Researcher: How can a small helical protein grip a site where exposed leucines and valines lie among charged side chains and loops? The target is synaptotagmin-17, and the binder has 86 residues.

Target sequence: MSGTWFKIFKLGELLLSLNYLPSAGRLNVDVIRAKQLLQTDVSQGSDPFVKIQLVHGLKLVKTKKTSFLRGTIDPFYNESFSFKVPQEELENASLVFTVFGHNMKSSNDFIGRIVIGQYSSGPSESNHWRRMLNTHRTAVEQWHSLRSRAECDRVSPASLEVT

Starting binder: SKKSKKDAEEDEAVLEKILAAFVEAPNASESKVRKVLVQFIITSNPSLKELKSILRRVKRLAKKHGASRSLLVAIKVVKEAIKLKQ

Modelled complex:
């Protein structure tokens, strides 16, 4: 086979829909589905769920979770969550999405994470937040690439140095 | 505040890399230093005891390598996180 590709480790993708209702002060989050979730222990299988945490600045305000779905790396959740976020607090809000593999007897297995909002993980996450704020009538749907617990590739002396 | 041993070890490895980068980039912008450290805090959710340990560690680095902008901002951010946990 000519043209063999080097495999790049990917943790999976998460499809989210965001909708802000300013008059109600409500941030609506749909966790639609994930795909190609990394399976770190193939003997154990994968029973993924998503934890959603609302953070104001540095303060954890609320935690919500999807159900877990057994035996899949391509879960379809279609679960909706509503958070109270007054409009004046939006600039300091972040949503932390963490995908875990459920484990009945030990701690859950971390699969991947993203942050959307004030402290977004990257430009794609920031763009989704901005589009949500600018769209008045419909929810904004976007795929996100899950990131490792160690964001080492994003933290280097060169990336921090700006004179 | 209940982390598995594996999660705690992975969070510590991330923190070590973050602090090393602050030492090696002493004049990083305040916003970049803040963003990196806040992302760590909101995703790892350290306990009050852990935050106080981190503060001592950043202060020690500032004493050893000099109180650079990067390390002073890191101290400020960790102090803010401690205040919110008290």
């Amino acid at each position: 086979m000519s043209g063999t590709w080097f495999k790049i480790f990917k943790l999976g993708e998460l499809l989210l829909s965001l909708n802000y209702l300013p008059s109600a002060g409500r941030l609506n989050v749909d966790v639609i589905r994930a795909k190609q979730l990394l399976q770190t222990d193939v003997s154990q299988g994968s029973d993924p769920f998503v934890k959603i945490q609302l953070v104001h600045g540095l303060k954890l305000v609320k935690t919500k979770k999807t159900s877990f779905l057994r035996g899949t790396i391509d879960p379809f959740y279609n679960e909706s969550f509503s958070f109270k976020v007054p409009q004046e607090e939006l600039e300091n809000a972040s949503l932390v999405f963490t995908v875990f593999g459920h484990n009945m007897k030990s701690s859950n297995d971390f699969i991947g994470r993203i942050v959307i909002g004030q402290y977004s993980s990257g430009p794609s996450e920031s763009n989704h937040w901005r589009r949500m704020l600018n769209t008045h009538r419909t929810a904004v749907e976007q795929w996100h690439s899950l990131r490792s617990r160690a964001e080492c590739d994003r933290v280097s002396p060169a990336s921090l140095e700006v004179t | 505040s209940k982390k598995s041993k594996k999660d705690a070890e992975e969070d510590e490895a991330v923190l070590e890399k973050i602090l090393a980068a602050f030492v090696e980039a002493p004049n990083a912008s305040e916003s970049k230093v803040r963003k990196v450290l806040v992302q760590f805090i909101i995703t790892s959710n350290p306990s009050l005891k852990e935050l106080k340990s981190i503060l001592r560690r950043v202060k020690r680095l500032a004493k050893k390598h000099g109180a650079s902008r990067s390390l002073l901002v890191a101290i400020k951010v960790v102090k803010e996180a401690i205040k919110l946990k008290q």

Modeller: Every structure and outcome here is a prediction, with no binding measurements behind it. Binder helix 1 runs from the target's Arg149 to its Pro157, and the next loop covers target Leu160. Helix 2 lies against target Leu58, Val96, Arg113 and Tyr119. Each candidate is compared with its parent, the best design so far.

Researcher: What does Q39N do in helix 2?

Modeller: It ranks lower. Binder Gln39 hydrogen-bonds to the backbone of target Tyr119 and Ser120, whereas Asn39 keeps only the Tyr119 bond. One carbon shorter, it probably cannot reach both.

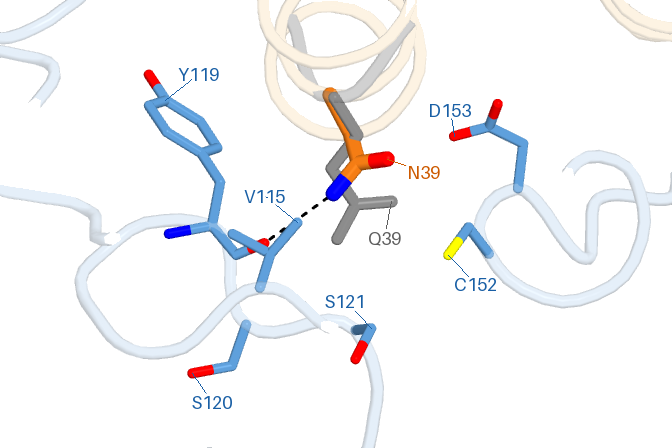
Q39N near target Tyr119 and Ser120, with the old side chain gray, the new one orange and target residues blue. Each close-up shows one of several predicted models, with close polar atoms joined by dashes; the text goes by what most predictions agree on, which may be fewer bonds.

Researcher: And E80D, in helix 4?

Modeller: The ranking is about level, so the parent stays. Either acid only grazes target Leu58, leaving little for a shorter side chain to lose.

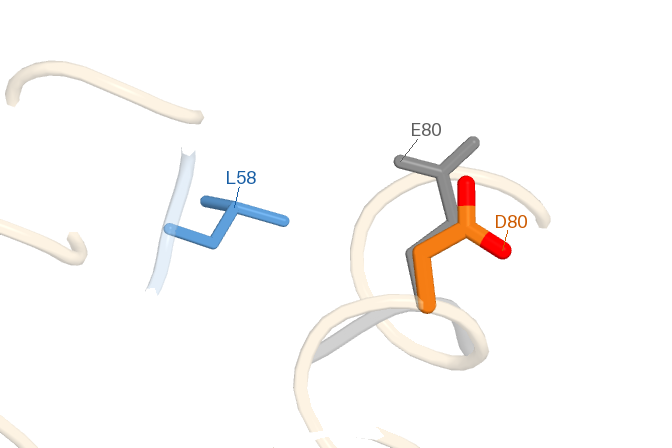
E80D beside target Leu58.

Researcher: What about L84F, in the same helix?

Modeller: Predicted affinity is essentially unchanged, and the mutation is not kept. Binder Leu84 rests on target Leu58, and the larger Phe84 also reaches Lys59. Elsewhere, binder Lys32 loses its hydrogen bond to the backbone of target Ser159. The extra bulk brings no net gain.

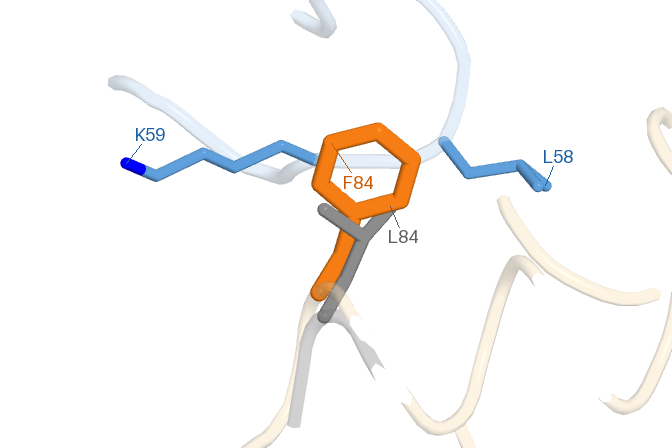
L84F with target Leu58 and Lys59.

Researcher: How does V38L+I42S fare in helix 2?

Modeller: It ranks far lower, and its placement on the target is too uncertain to read contacts from. In the parent, Val38 sits against target Leu58 and Tyr119, and Ile42 against Val55, Leu58 and Val96. A small polar serine would cover that greasy patch poorly, though leucine might also crowd it.

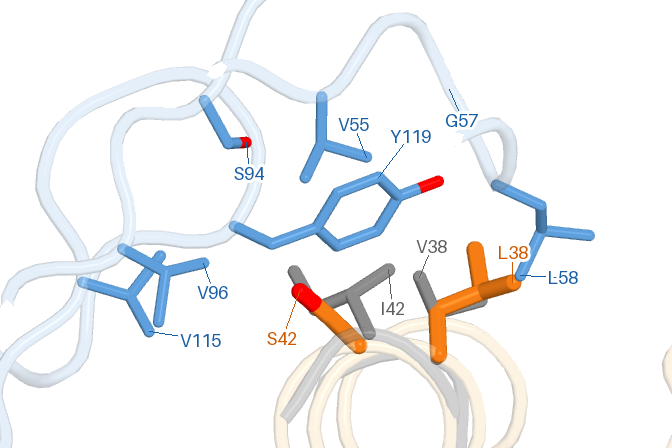
V38L+I42S laid onto the parent's pose, near target Val55, Leu58, Val96 and Tyr119.

Researcher: What happens with P26G+R34T?

Modeller: Predicted affinity is much lower. Binder Pro26, in the loop, only brushes target Glu161, and Gly26 has no lasting contact. Arg34 and Thr34, in helix 2, both just skim target Tyr119. Binder Ala25 loses target Glu161, and Lys32 its backbone bond. Glycine may loosen the loop, but these small contact changes hardly explain such a drop.

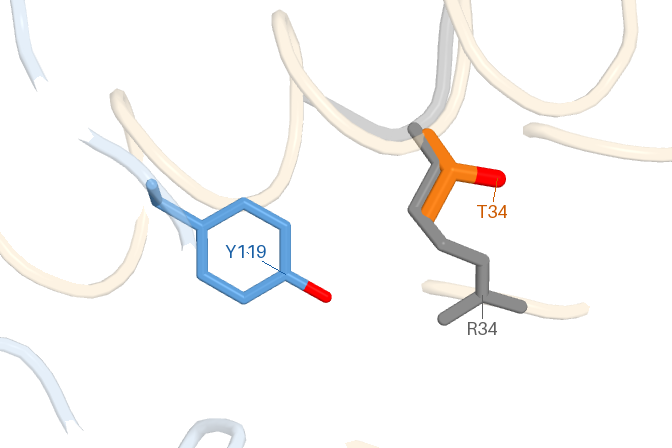
R34T beside target Tyr119.

Researcher: And D7W+S29I, in helix 1 and the loop?

Modeller: That candidate ranks lower. Binder Asp7 lies against target Arg149 and forms a salt bridge, while Trp7 finds no stable partner. Where binder Ser29 hardly meets target Leu160, Ile29 makes a backbone-to-backbone hydrogen bond with it and contacts Glu161, Val162 and Thr163. The lost charge pair may outweigh those additions.

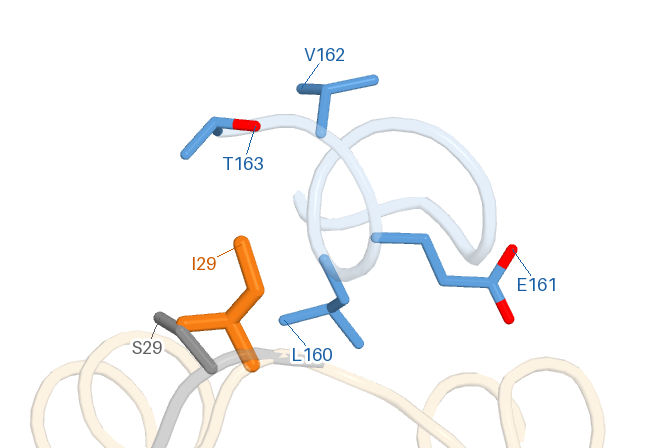
S29I with target Leu160, Glu161, Val162 and Thr163.

Researcher: What comes of V14S+K32Q, in helices 1 and 2?

Modeller: It ranks higher and becomes the parent. Binder Val14 rests on target Ala150, whereas Ser14 lightly touches Arg149, Ala150 and Cys152. Gln32 keeps Lys32's contact with target Leu160 but gives up Val162 and the Ser159 bond. Meanwhile target Arg149 gains a backbone hydrogen bond with binder Asp7 and packing from Asp11, though the like-charged binder Lys3 also comes near. Perhaps serine lets helix 1 settle more snugly, but neither mutation is tested alone.

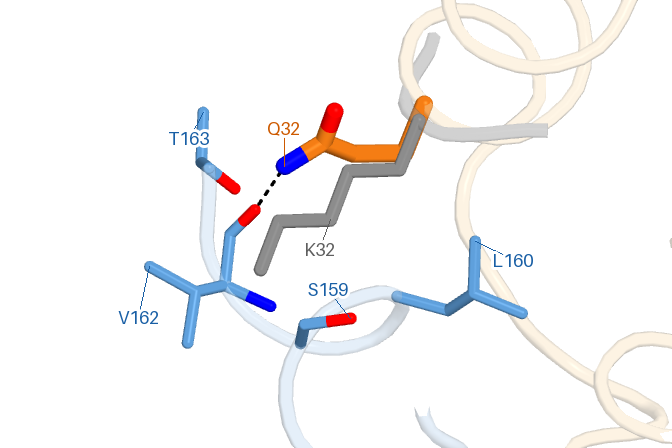
K32Q with target Ser159, Leu160 and Val162.

Researcher: How about D11K+F22Y, both in helix 1?

Modeller: The ranking falls steeply. Binder Asp11 forms a salt bridge with target Arg149, but Lys11 has no settled contact, and Asp7 loses its backbone bond there. Binder Lys3 now pairs with target Asp109. Tyr22 covers target Leu160 as Phe22 does, so the charge reversal beside an arginine is the likelier cause.

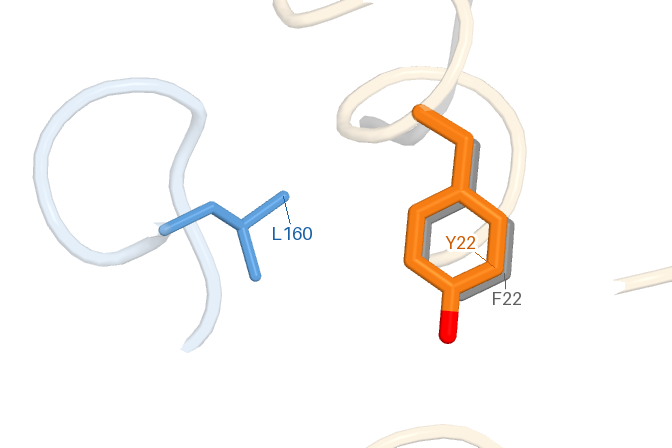
F22Y against target Leu160.

Researcher: What does E24A+K35S give?

Modeller: Predicted affinity is lower. Ala24 in helix 1 still meets target Pro157, and Ser35 in helix 2 still meets target Tyr119, but both offer less surface than the residues they replace. Binder Lys17, Ala21 and Gln39 also lose contacts with target Asp153, Ser156 and Tyr119, respectively, suggesting a looser fit.

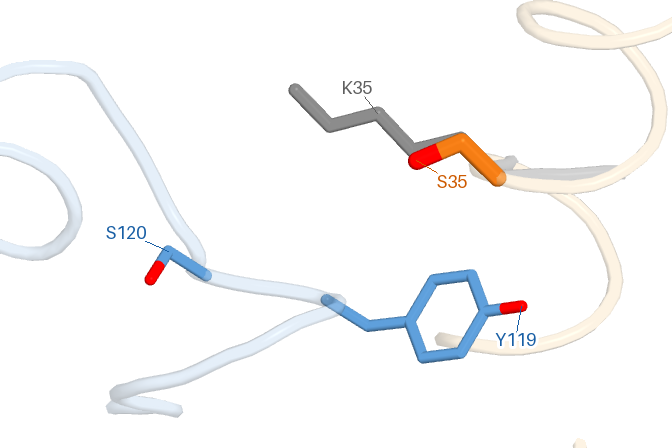
K35S near target Tyr119 and Ser120.

Researcher: And E10M+Q39M?

Modeller: This pair ranks below the parent. Binder Glu10 in helix 1 leans on target Arg149, while Met10 makes no regular contact and Asp7 loses some of its hold there. Met39 lies against target Val115, Tyr119 and Ser120 but lacks glutamine's hydrogen bonds. Either loss of polar character could be responsible.

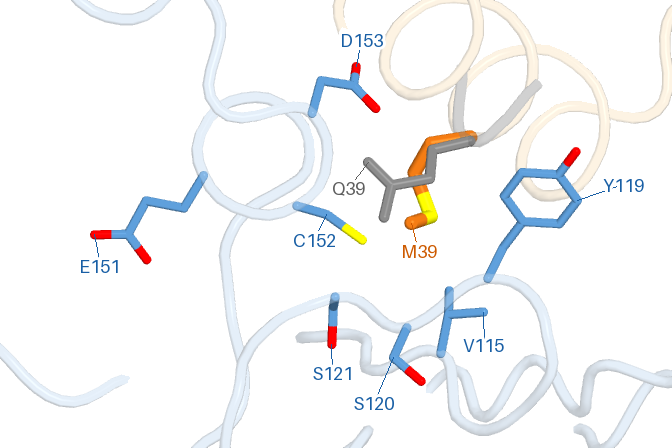
Q39M with target Val115, Tyr119 and Ser120.

Researcher: What about N45Q, in the loop after helix 2?

Modeller: Predicted affinity is higher, and this candidate takes over as parent. Binder Asn45 has no consistent partner, whereas Gln45 packs against target Leu60. The extra methylene plausibly supplies the reach to cover that leucine while the tip stays polar.

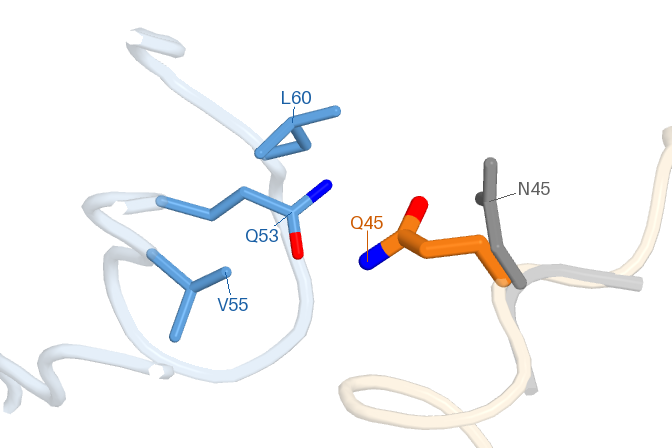
N45Q near target Gln53, Val55 and Leu60.

Researcher: How does S14E turn out?

Modeller: It ranks much lower. In this parent, Ser14 hydrogen-bonds to target Asp153, while Glu14 lies against Arg149 instead. Binder Glu10 gains a salt bridge to that arginine, but Asp7 loses its backbone bond and Ala21 leaves target Ser156. Glutamate may be too large here, and its charge unwelcome near Asp153.

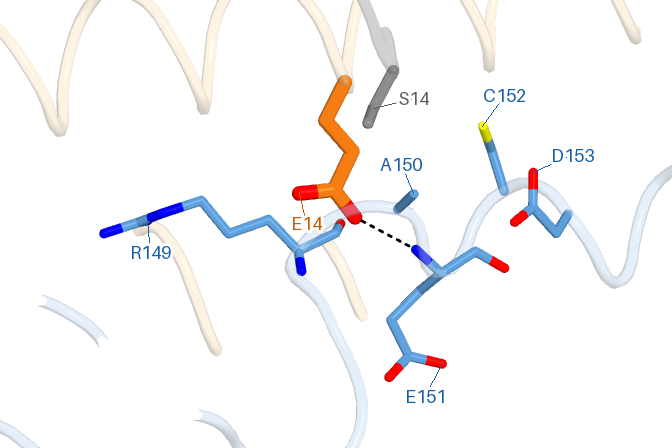
S14E among target Arg149, Ala150, Cys152 and Asp153.

Researcher: What is the effect of V38I+T43I, in helix 2?

Modeller: Predicted affinity drops sharply. Ile38 keeps valine's partners, target Leu58 and Tyr119. Binder Thr43 rests on target Arg113 and bonds to it through the backbone; Ile43 loses that bond while adding Val115 and Cys152. Binder Ile42 also loses target Val96, and Gln39 its packing on Tyr119. The added bulk may shift the helix.

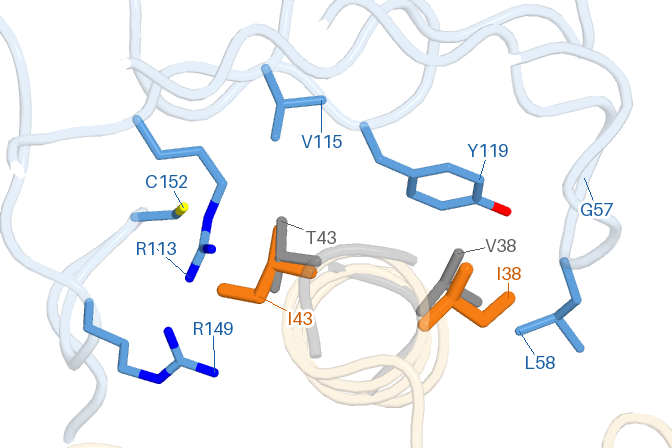
V38I+T43I with target Leu58, Arg113, Val115, Tyr119 and Cys152.

Researcher: And E10L+T43A?

Modeller: It ranks far below the parent. Leu10 scarcely reaches target Arg149, which Glu10 lies against, and binder Asp7 loses its salt bridge there. Ala43 keeps the backbone bond to target Arg113 but not threonine's packing. Binder Ile42 gains target Val115 and Tyr119, apparently too little to offset weaker contact with both arginines.

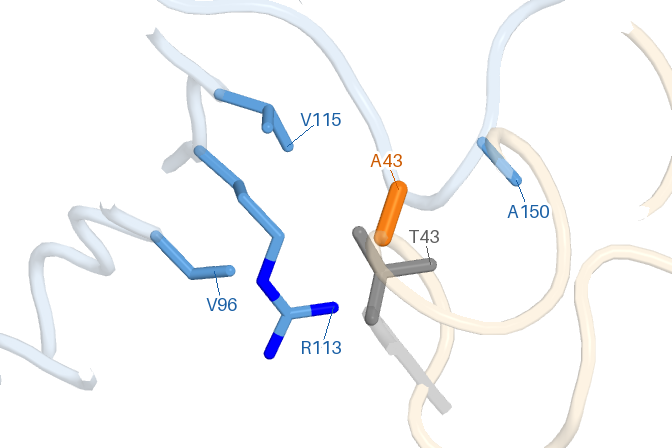
T43A near target Val96, Arg113 and Val115.

Researcher: What does E10Y+Q39N do?

Modeller: Predicted affinity is far lower. Tyr10 fails to replace Glu10 against target Arg149, and Asn39 again bonds to target Tyr119 but not Ser120. Binder Asp7 gives up packing and its backbone bond at Arg149 and pairs with target Lys65, suggesting that helix 1 shifts. Q39N alone costs less on an earlier parent, so Tyr10 probably adds to the loss.

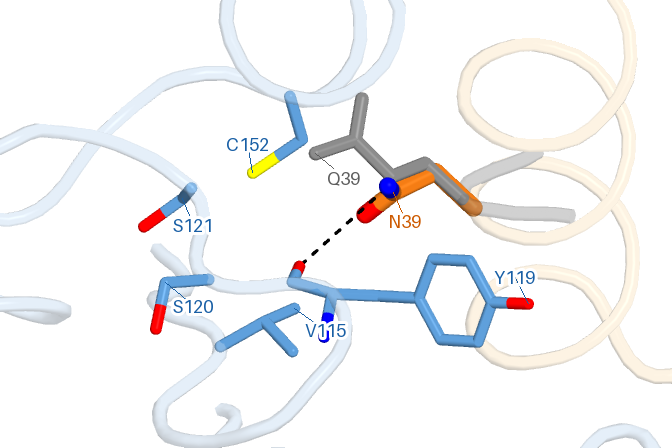
Q39N with target Val115, Tyr119 and Ser120.

Researcher: How does Q39Y+L84A compare?

Modeller: It ranks higher and is carried forward. Tyr39 trades glutamine's backbone bonds for packing on target Val115 and Ser121 and a hydrogen bond to Ser121. Ala84 touches target Leu58 and Lys59, as Leu84 does in this parent. Tyrosine combines a broad surface with a polar tip, which may explain the gain, although alanine could contribute.

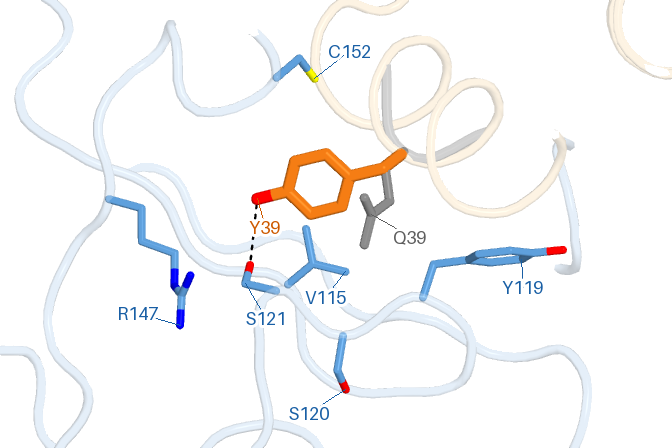
Q39Y with target Val115, Tyr119, Ser120 and Ser121.

Researcher: Which design is best overall?

Modeller: The one carrying V14S+K32Q+Q39Y+N45Q+L84A. It ranks far higher than the start, and its predicted interface is confident.

Final binder: SKKSKKDAEEDEASLEKILAAFVEAPNASESQVRKVLVYFIITSQPSLKELKSILRRVKRLAKKHGASRSLLVAIKVVKEAIKAKQ

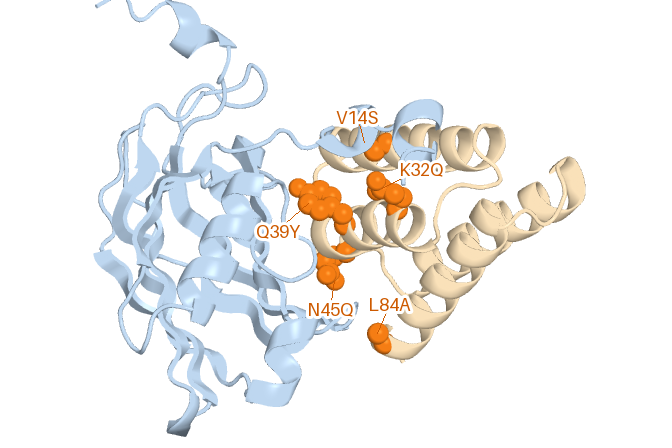
The final complex, with the target pale blue, the binder pale orange and side chains that differ from the start as orange spheres.

Researcher: So what does this target want from a binder?

Modeller: The predictions favor acidic binder residues at 7, 10 and 11 around target Arg149, and a small one, serine, at 14. They favor keeping Val38, Ile41 and Ile42 on the hydrophobic patch around target Leu58, with Thr43 against Arg113. Binder Phe22, Ala25 and Ala28 cover target Leu160. Position 39 seems to want reach plus hydrogen bonding, as tyrosine offers, and 45 suits a glutamine long enough to meet target Leu60. Positions 80 and 84 look tolerant.

The predictions argue against glutamate at 14 and asparagine at 39. With less certainty, because these mutations come in pairs, they also disfavor hydrophobic or positive replacements for the helix 1 acids, serine at 42, resizing 38 or 43, trimming 24 and 35, and altering Pro26 and Arg34.